Client: The target is an AraC effector-binding domain-containing protein from Eubacteriales.

Target sequence: MWCTTYLKGIKELTATKKYDIQEKDLPEIPVYSIRKKIIEIPDELANLINTVFEEIISRGGNCSGSPILLYYKDVEFNTMEVDLEVALPVKDNALFNKVLPPVHAVSVIEHLDSNSNLEGAYTALYAWMKSNGYHPAYPIREIYSTDPQAISPEQLLVEIIIPLKREHD

Starting nanobody, numbered sequentially: QVQLAETGGGLVQPGGARTLSCAASESISDLNGMGWYRQAPGKPRELVAEIYKLGVLRYGDSLKGRFTISRDNAANTVNLQMNNLAPEDTALYYCNALLLLRVKFYEYWGQGTQVTVSS

This is the structural model for those sequences.
């Protein structure tokens, strides 16, 4: 029953929504980051983001891009506790504490609003990887940006990026 | 959608003191940072002071010790205390604010208030 329900959900999602899945190479990114186990609710996420941001500010720096959320295992949609790393790109190399490596990855861009979740997008990415002979490598990245067609600031774009590892290499 | 209103500008004597206030349309406890910048004619806008939600403070390099930023949660204002003012402090002073919505920071600016230090 569980497997049948899950497979039915995948089939319905791929039949009713088409994801524009992109395979690409990404460059290294100098960041300042903090990794912490949190309950993934708005207040705890905001506090971790503010902590990373204010560390950069206290060191005399400025951020150069959107926050990057890093997940070191498959995203689970039925749990709230998460081992999360928040990374903010920095312009000055003297301010970074980590360099995100270059990766070969698969990605999709999803619209996020108050009623959205990412389960469908992740399901499509994992199905694509299985069909193409890949396993996920970690961390998985979520990069948030402004939706140019947004009518409110709560409407965002998220790019989900899963680094790829060959099954047979 | 954060609106900012500066008050407290005007003419002041050299060596004098002045407090600028910035009122926000949102509760300042919900904002992730607020600050003051200034721009003199023909010069770039420069940092005066910033105060962030978790308590970090930042001051412009040339202003350390004379200027103090603080929050007044009851009045819903961020205030800039300016002491020992000199003609070099003559500028248009802007309030700014930083708001985190979900995972993205948004920046907002006031219209500015003129401070003029005359001899």
């Amino acid at each position: 029953m569980w497997c049948t329900t899950y497979l039915k959900g995948i089939k319905e999602l791929t039949a009713t929504k088409k994801y524009d899945i992109q395979e690409k190479d990404l460059p290294e990114i100098p960041v300042y980051s903090i990794r912490k186990k949190i309950i993934e609710i708005p207040d705890e996420l905001a506090n971790l983001i503010n902590t990373v941001f204010e560390e950069i500010i206290s060191r005399g720096g400025n951020c150069s891009g959107s926050p990057i959320l890093l997940y070191y295992k498959d995203v689970e949609f039925n749990t709230m506790e998460v081992d999360l790393e928040v990374a903010l790109p920095v312009k000055d190399n003297a301010l970074f504490n980590k360099v995100l490596p270059p990766v070969h990855a698969v990605s999709v861009i999803e619209h996020l609003d108050s009623n959205s979740n990412l389960e469908g997008a992740y399901t499509a990415l994992y199905a694509w990887m299985k069909s193409n002979g890949y396993h996920p490598a970690y961390p998985i990245r979520e990069i948030y940006s402004t939706d140019p067609q947004a009518i409110s600031p709560e409407q965002l774009l998220v790019e989900i990026i899963i680094p790829l590892k060959r099954e047979h290499d | 959608q954060v609106q900012l209103a500066e008050t407290g500008g005007g003419l002041v004597q050299p060596g004098g003191a002045r407090t600028l206030s910035c009122a926000a349309s949102e509760s300042i406890s919900d904002l992730n940072g607020m600050g003051w910048y200034r721009q003199a004619p023909g010069k770039p806008r420069e940092l005066v002071a910033e105060i962030y939600k978790l308590g970090v403070l930042r001051y412009g390099d040339s202003l350390k010790g004379r200027f103090t930023i603080s929050r007044d949660n009851a009045a819903n204002t961020v205030n800039l205390q300016m002491n020992n003012l000199a003609p070099e402090d003559t500028a248009l002073y802007y309030c700014n604010a930083l708001l985190l919505l979900r995972v993205k920071f948004y920046e907002y600016w006031g219209q500015g208030t003129q401070v003029t230090v005359s001899s």

Consultant: Every structure and outcome here is a computed prediction, with no lab measurement behind it.

Client: The first mutant is L54→Q + L98→G. In the nanobody's CDR2, L54 lies against target N50, T51 and E54, while L98 in CDR3 meets target F53. How does it fare?

Consultant: It scores far below the starting design, with no reliable binding pose. Glycine probably leaves target F53 less covered and loosens CDR3, but the glutamine may share the blame.

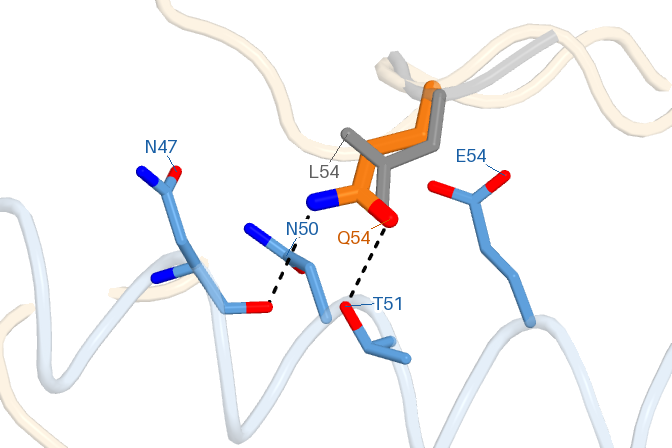
L54→Q near target N47, N50, T51 and E54, with the old side chain gray, the new one orange and target residues blue. Only one of the repeated predictions is pictured each time, with dashes for its possible hydrogen bonds; the discussion ignores those that don't recur across predictions.

Client: What about Y106→K? This CDR3 tyrosine only grazes target T146, P153 and L156.

Consultant: That is predicted to be very damaging, and the nanobody has no convincing placement. Such light contacts don't explain the loss. One possibility is that another positive charge near the binder's R102 and K104 unsettles the loop.

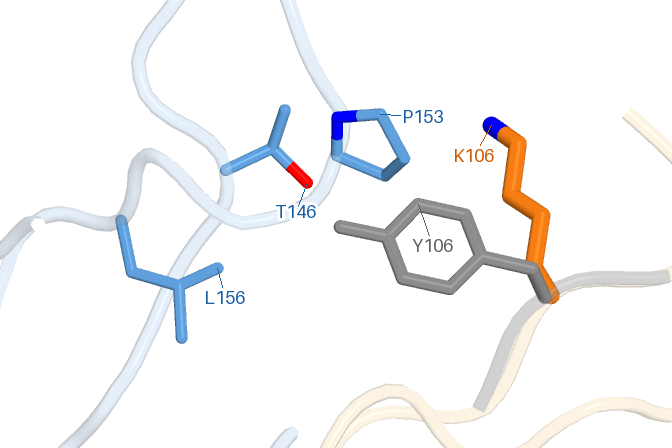
Y106→K laid onto the earlier pose, beside target T146, P153 and L156.

Client: K104, also in CDR3, brushes target S145 and T146. What does K104→R do?

Consultant: It is tolerated, scoring about level with the starting design, which remains the current lead. Arginine keeps the charge and forms a hydrogen bond to target T146, perhaps gaining little because water could supply a similar bond.

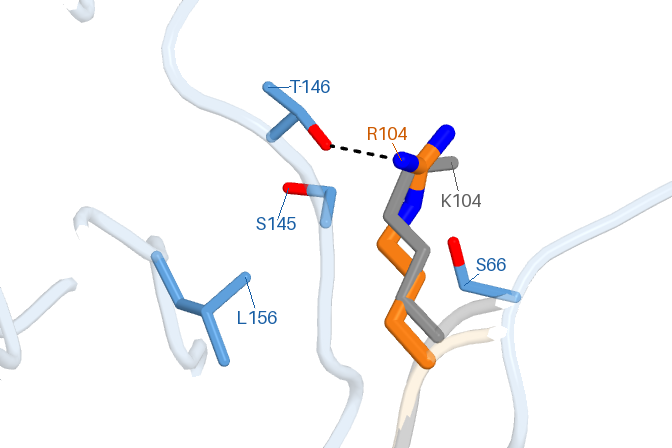
K104→R with target S66, S145, T146 and L156.

Client: And L101→D + Y106→K? In CDR3, L101 rests on target P153, and Y106 has those light contacts with T146, P153 and L156.

Consultant: The pair is predicted to be advantageous and becomes the current lead. Neither new residue holds a steady target contact. Binder L54 also loses target N50 and T51, and binder V56 loses its backbone hydrogen bond to E54, so contacts don't account for the gain. Since Y106→K alone is damaging, aspartate makes the difference in that setting, possibly by balancing the loop's positive charges.

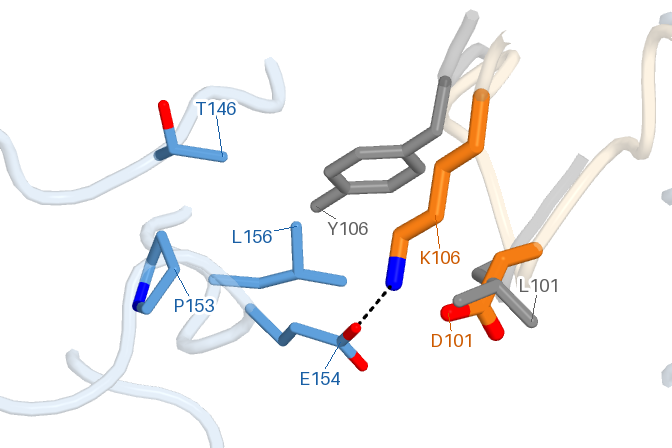
L101→D + Y106→K near target T146, P153, E154 and L156.

Client: Y52 in CDR2 sits against F53, E54 and I57 on a target helix. What happens with Y52→F?

Consultant: It falls far below the current lead. Phenylalanine touches the same residues, and binder L54 and V56 even recover the contacts they had lost. The missing hydroxyl may matter in these surroundings, but the contacts don't show why.

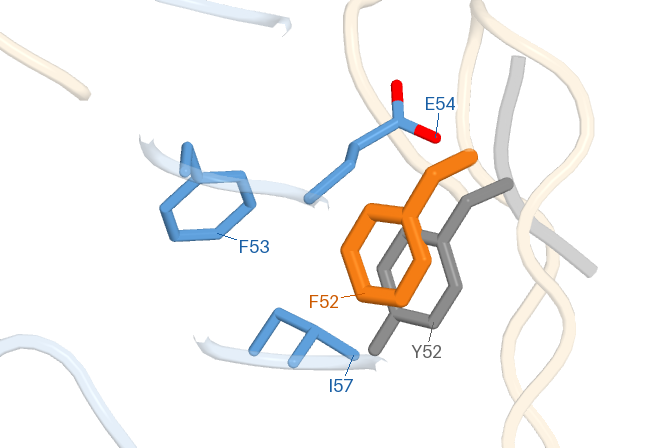
Y52→F against target F53, E54 and I57.

Client: How about V56→W + F105→H? V56 in CDR2 touches target I57 and S58, and F105 in CDR3 covers target I49 and F53.

Consultant: The prediction is heavy damage, with no dependable pose. Tryptophan may be too bulky beside the helix, and histidine is a more polar partner for a hydrophobic patch. Either could be responsible.

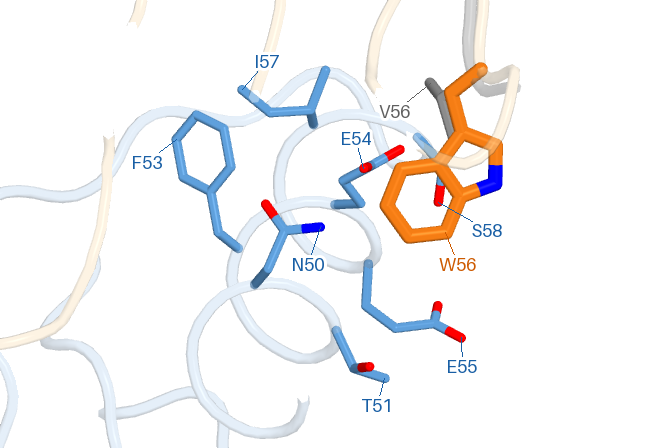
V56→W laid onto the earlier pose, near target residues including E54, I57 and S58.

Client: Suppose only that contact with target I49 and F53 changes, through F105→L?

Consultant: This mutant scores far below the current lead, and its placement is uncertain. Leucine is still hydrophobic, so the patch seems to need the size or flat face of the phenyl ring as well.

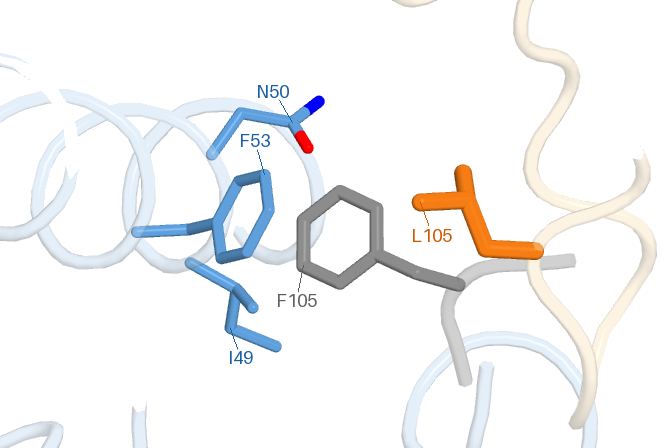
F105→L beside target I49, N50 and F53.

Client: Next is V56→L + D101→Y. The valine meets target I57 and S58, while the aspartate has no lasting target contact.

Consultant: Together they are predicted to be strongly damaging, and no clear pose emerges. Leucine may fit the helix poorly, or losing the aspartate's charge may disturb CDR3. This mutant can't separate the two.

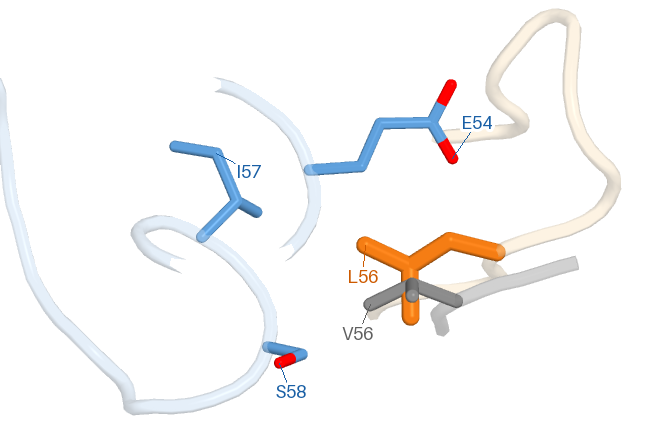
V56→L with target E54, I57 and S58.

Client: What does Y52→G do, where the tyrosine ring lies on target F53, E54 and I57?

Consultant: It scores much lower than the current lead, without a trustworthy pose. Glycine has no side chain, so it presumably leaves a gap against the helix and makes CDR2 more flexible.

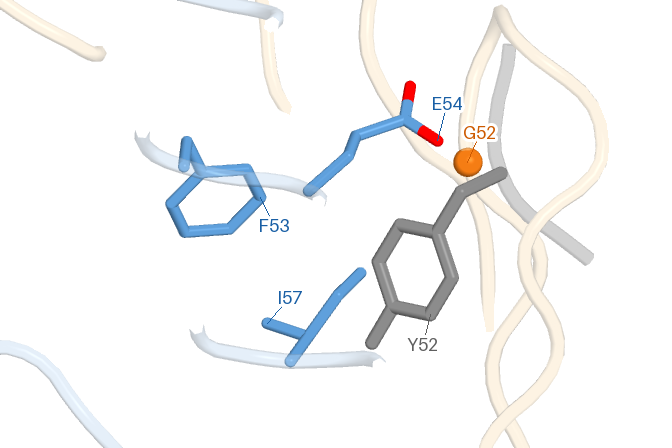
Y52→G facing target F53, E54 and I57.

Client: And N32→T + Y52→K? N32 in CDR1 hydrogen-bonds to target N50, on the same helix that binder Y52 covers.

Consultant: A large loss is predicted, and the complex is poorly defined. Threonine may not reach target N50, and lysine replaces a broad ring with a flexible, charged chain. Neither effect is isolated here.

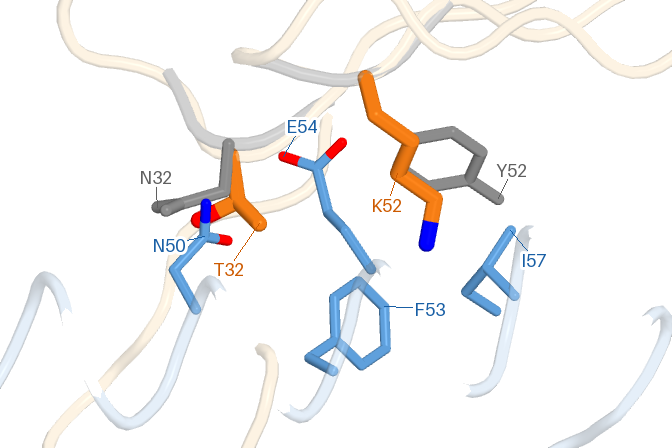
N32→T + Y52→K laid onto the earlier pose, with target N50, F53, E54 and I57.

Client: How does Y52→I fare against that patch of target F53, E54 and I57?

Consultant: It lands far below the current lead, again with no settled pose. Hydrophobic character alone appears insufficient, probably because a branched side chain can't reproduce the ring's shape and reach.

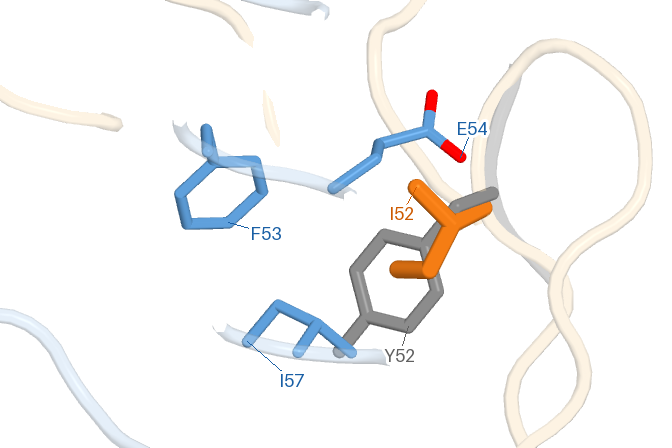
Y52→I laid onto the earlier pose, beside target F53, E54 and I57.

Client: What about Y52→K + L54→H? Y52 has those same helix contacts, and binder L54 leans on target E54 and bonds to it through the backbone.

Consultant: This pair is predicted to be severely damaging, leaving no reliable contacts to inspect. Losing the ring at binder position 52 is a plausible cause, given the glycine and isoleucine mutants, though histidine's share is unknown.

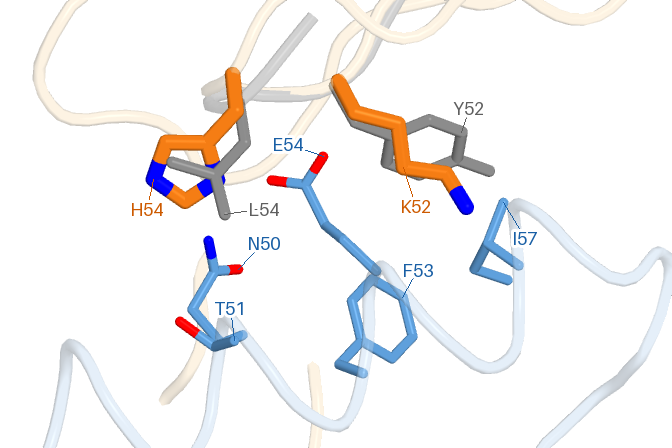
Y52→K + L54→H laid onto the earlier pose, near target N50, T51, F53, E54 and I57.

Client: In the current lead, K104 rests against target T146. What follows from K104→V?

Consultant: It scores above the current lead and takes its place, keeping D101 and K106. Valine nestles against target Y144, S145 and L156, a partly hydrophobic surface that likely suits a compact, uncharged side chain. Over in CDR2, L54 regains target N50 and T51, and G55 adds a backbone hydrogen bond to target E54.

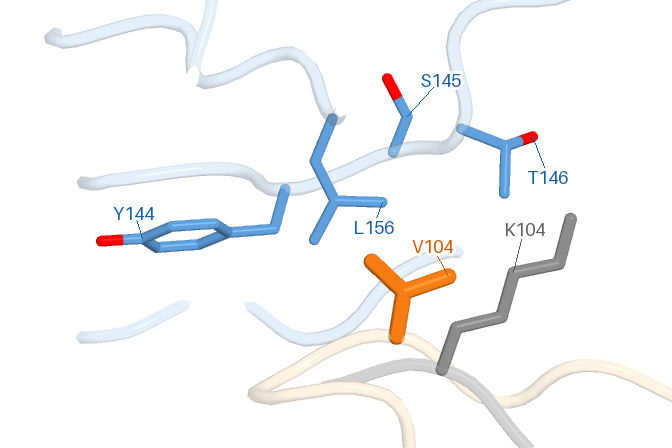
K104→V with target Y144, S145, T146 and L156.

Client: Then consider L98→I + F105→W. Both original residues touch target F53, and F105 also meets target I49.

Consultant: The mutant scores far below the current lead. The nanobody shifts, putting I98 on target Y126 and W105 on target Y122 and Y126. Binder G55 and R58 lose their hydrogen bonds to target E54 and G61. The larger ring may not fit the original patch, although isoleucine could also reshape the loop.

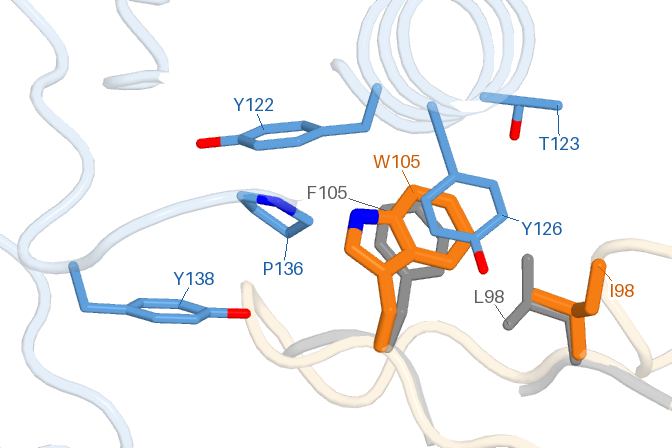
L98→I + F105→W with the old binder laid onto the new pose, near target Y122, T123, Y126, P136 and Y138.

Client: With binder V104 on target Y144, S145 and L156, what does V104→L do?

Consultant: It is predicted to be highly damaging. Leucine keeps target Y144 and S145 and reaches P67 and T146, but gives up L156. Valine's short, branched shape seems to fit better. Length alone is an incomplete explanation, since lysine and arginine score alike in the starting design.

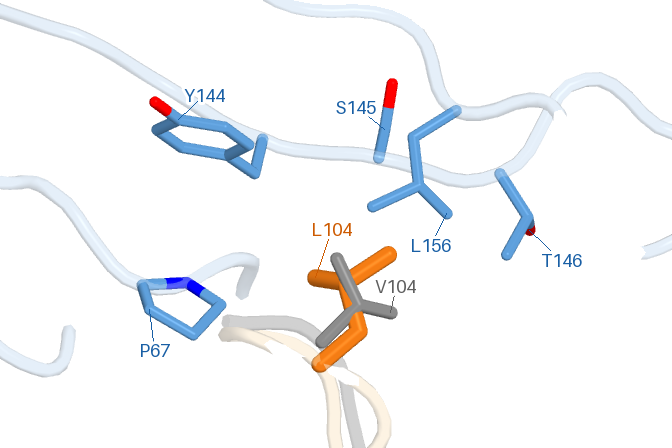
V104→L among target P67, Y144, S145, T146 and L156.

Client: Binder D101 now just skims target P153 and L156. How does D101→G come out?

Consultant: Far below the current lead, with no credible pose. Aspartate offers little direct contact, so it may instead support the shape or charge balance of CDR3. That fits leucine, tyrosine and glycine all faring poorly here alongside binder K106, although the tyrosine comes with another mutation.

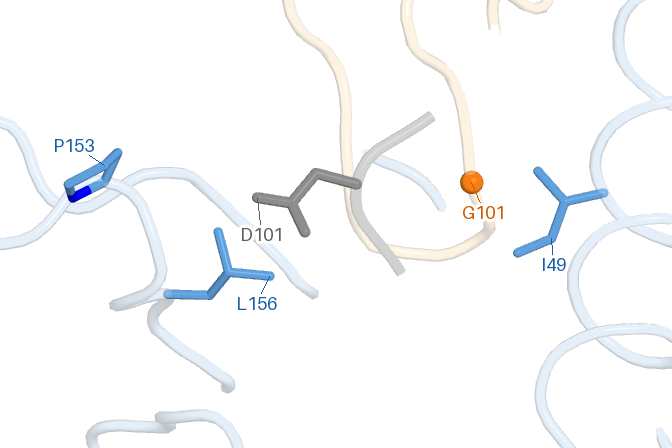
D101→G laid onto the earlier pose, near target I49, P153 and L156.

Client: What of Y52→F + L54→R? Y52 contacts target F53, E54 and I57. L54 lies on target N50, T51 and E54, with a backbone hydrogen bond to E54.

Consultant: The combination is predicted to be advantageous and becomes the current lead. F52 keeps target F53 and I57 but leaves E54. R54 lies along target T51 and E54, retains the backbone bond and adds a hydrogen bond to T51. Binder F105 gains target P67, while binder G55 and V56 lose their contacts with E54.

Arginine's positive charge plausibly suits that glutamate and may make the tyrosine hydroxyl dispensable. However, L54→R never appears alone, and the damaging Y52→F mutant lacks V104, so the credit can't go to one mutation.

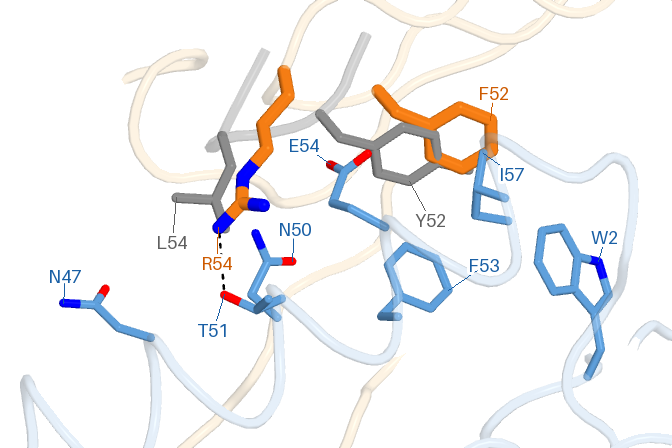
Y52→F + L54→R with target residues including N50, T51, F53, E54 and I57.

Client: Which design is best overall?

Consultant: That one, carrying Y52→F + L54→R + L101→D + K104→V + Y106→K. It scores far above the starting design, and its interface is predicted with confidence.

Final sequence: QVQLAETGGGLVQPGGARTLSCAASESISDLNGMGWYRQAPGKPRELVAEIFKRGVLRYGDSLKGRFTISRDNAANTVNLQMNNLAPEDTALYYCNALLLDRVVFKEYWGQGTQVTVSS

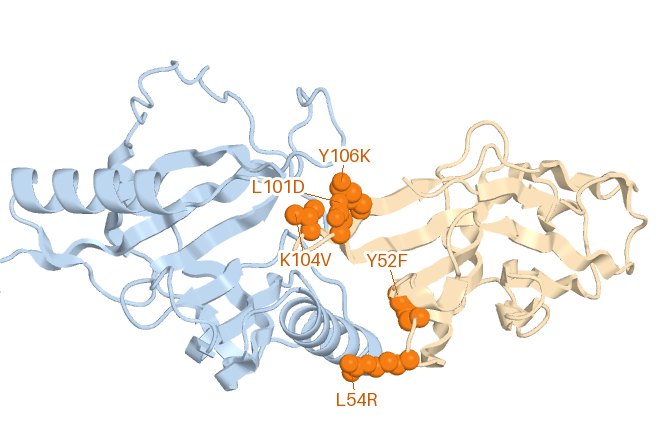
The whole final complex, with the target pale blue, the binder pale orange and side chains that differ from the start as orange spheres.

Client: So what does this target want from a binder?

Consultant: The predictions favor hydrophobic cover for the target helix bearing I49, F53 and I57. The binder supplies an aromatic ring at 52 and phenylalanine at 105, supported by V56, L98, L100 and V103. Compact valine at 104 extends that cover to target Y144 and L156.

Polar side chains suit the rim, where binder N32 bonds to target N50, R54 to T51, and R58 to G61 and N62. Binder R102 and K106 reach the target backbone at E154 and P153. Some choices depend on their company: K106 is favored only with D101, and F52 only in the design with R54 and V104.

The predictions argue against removing the ring at 52, putting leucine at 104 or 105, or dropping D101 because it makes little contact. Changes at 56 and 98 also look risky, though that evidence comes only from paired mutations.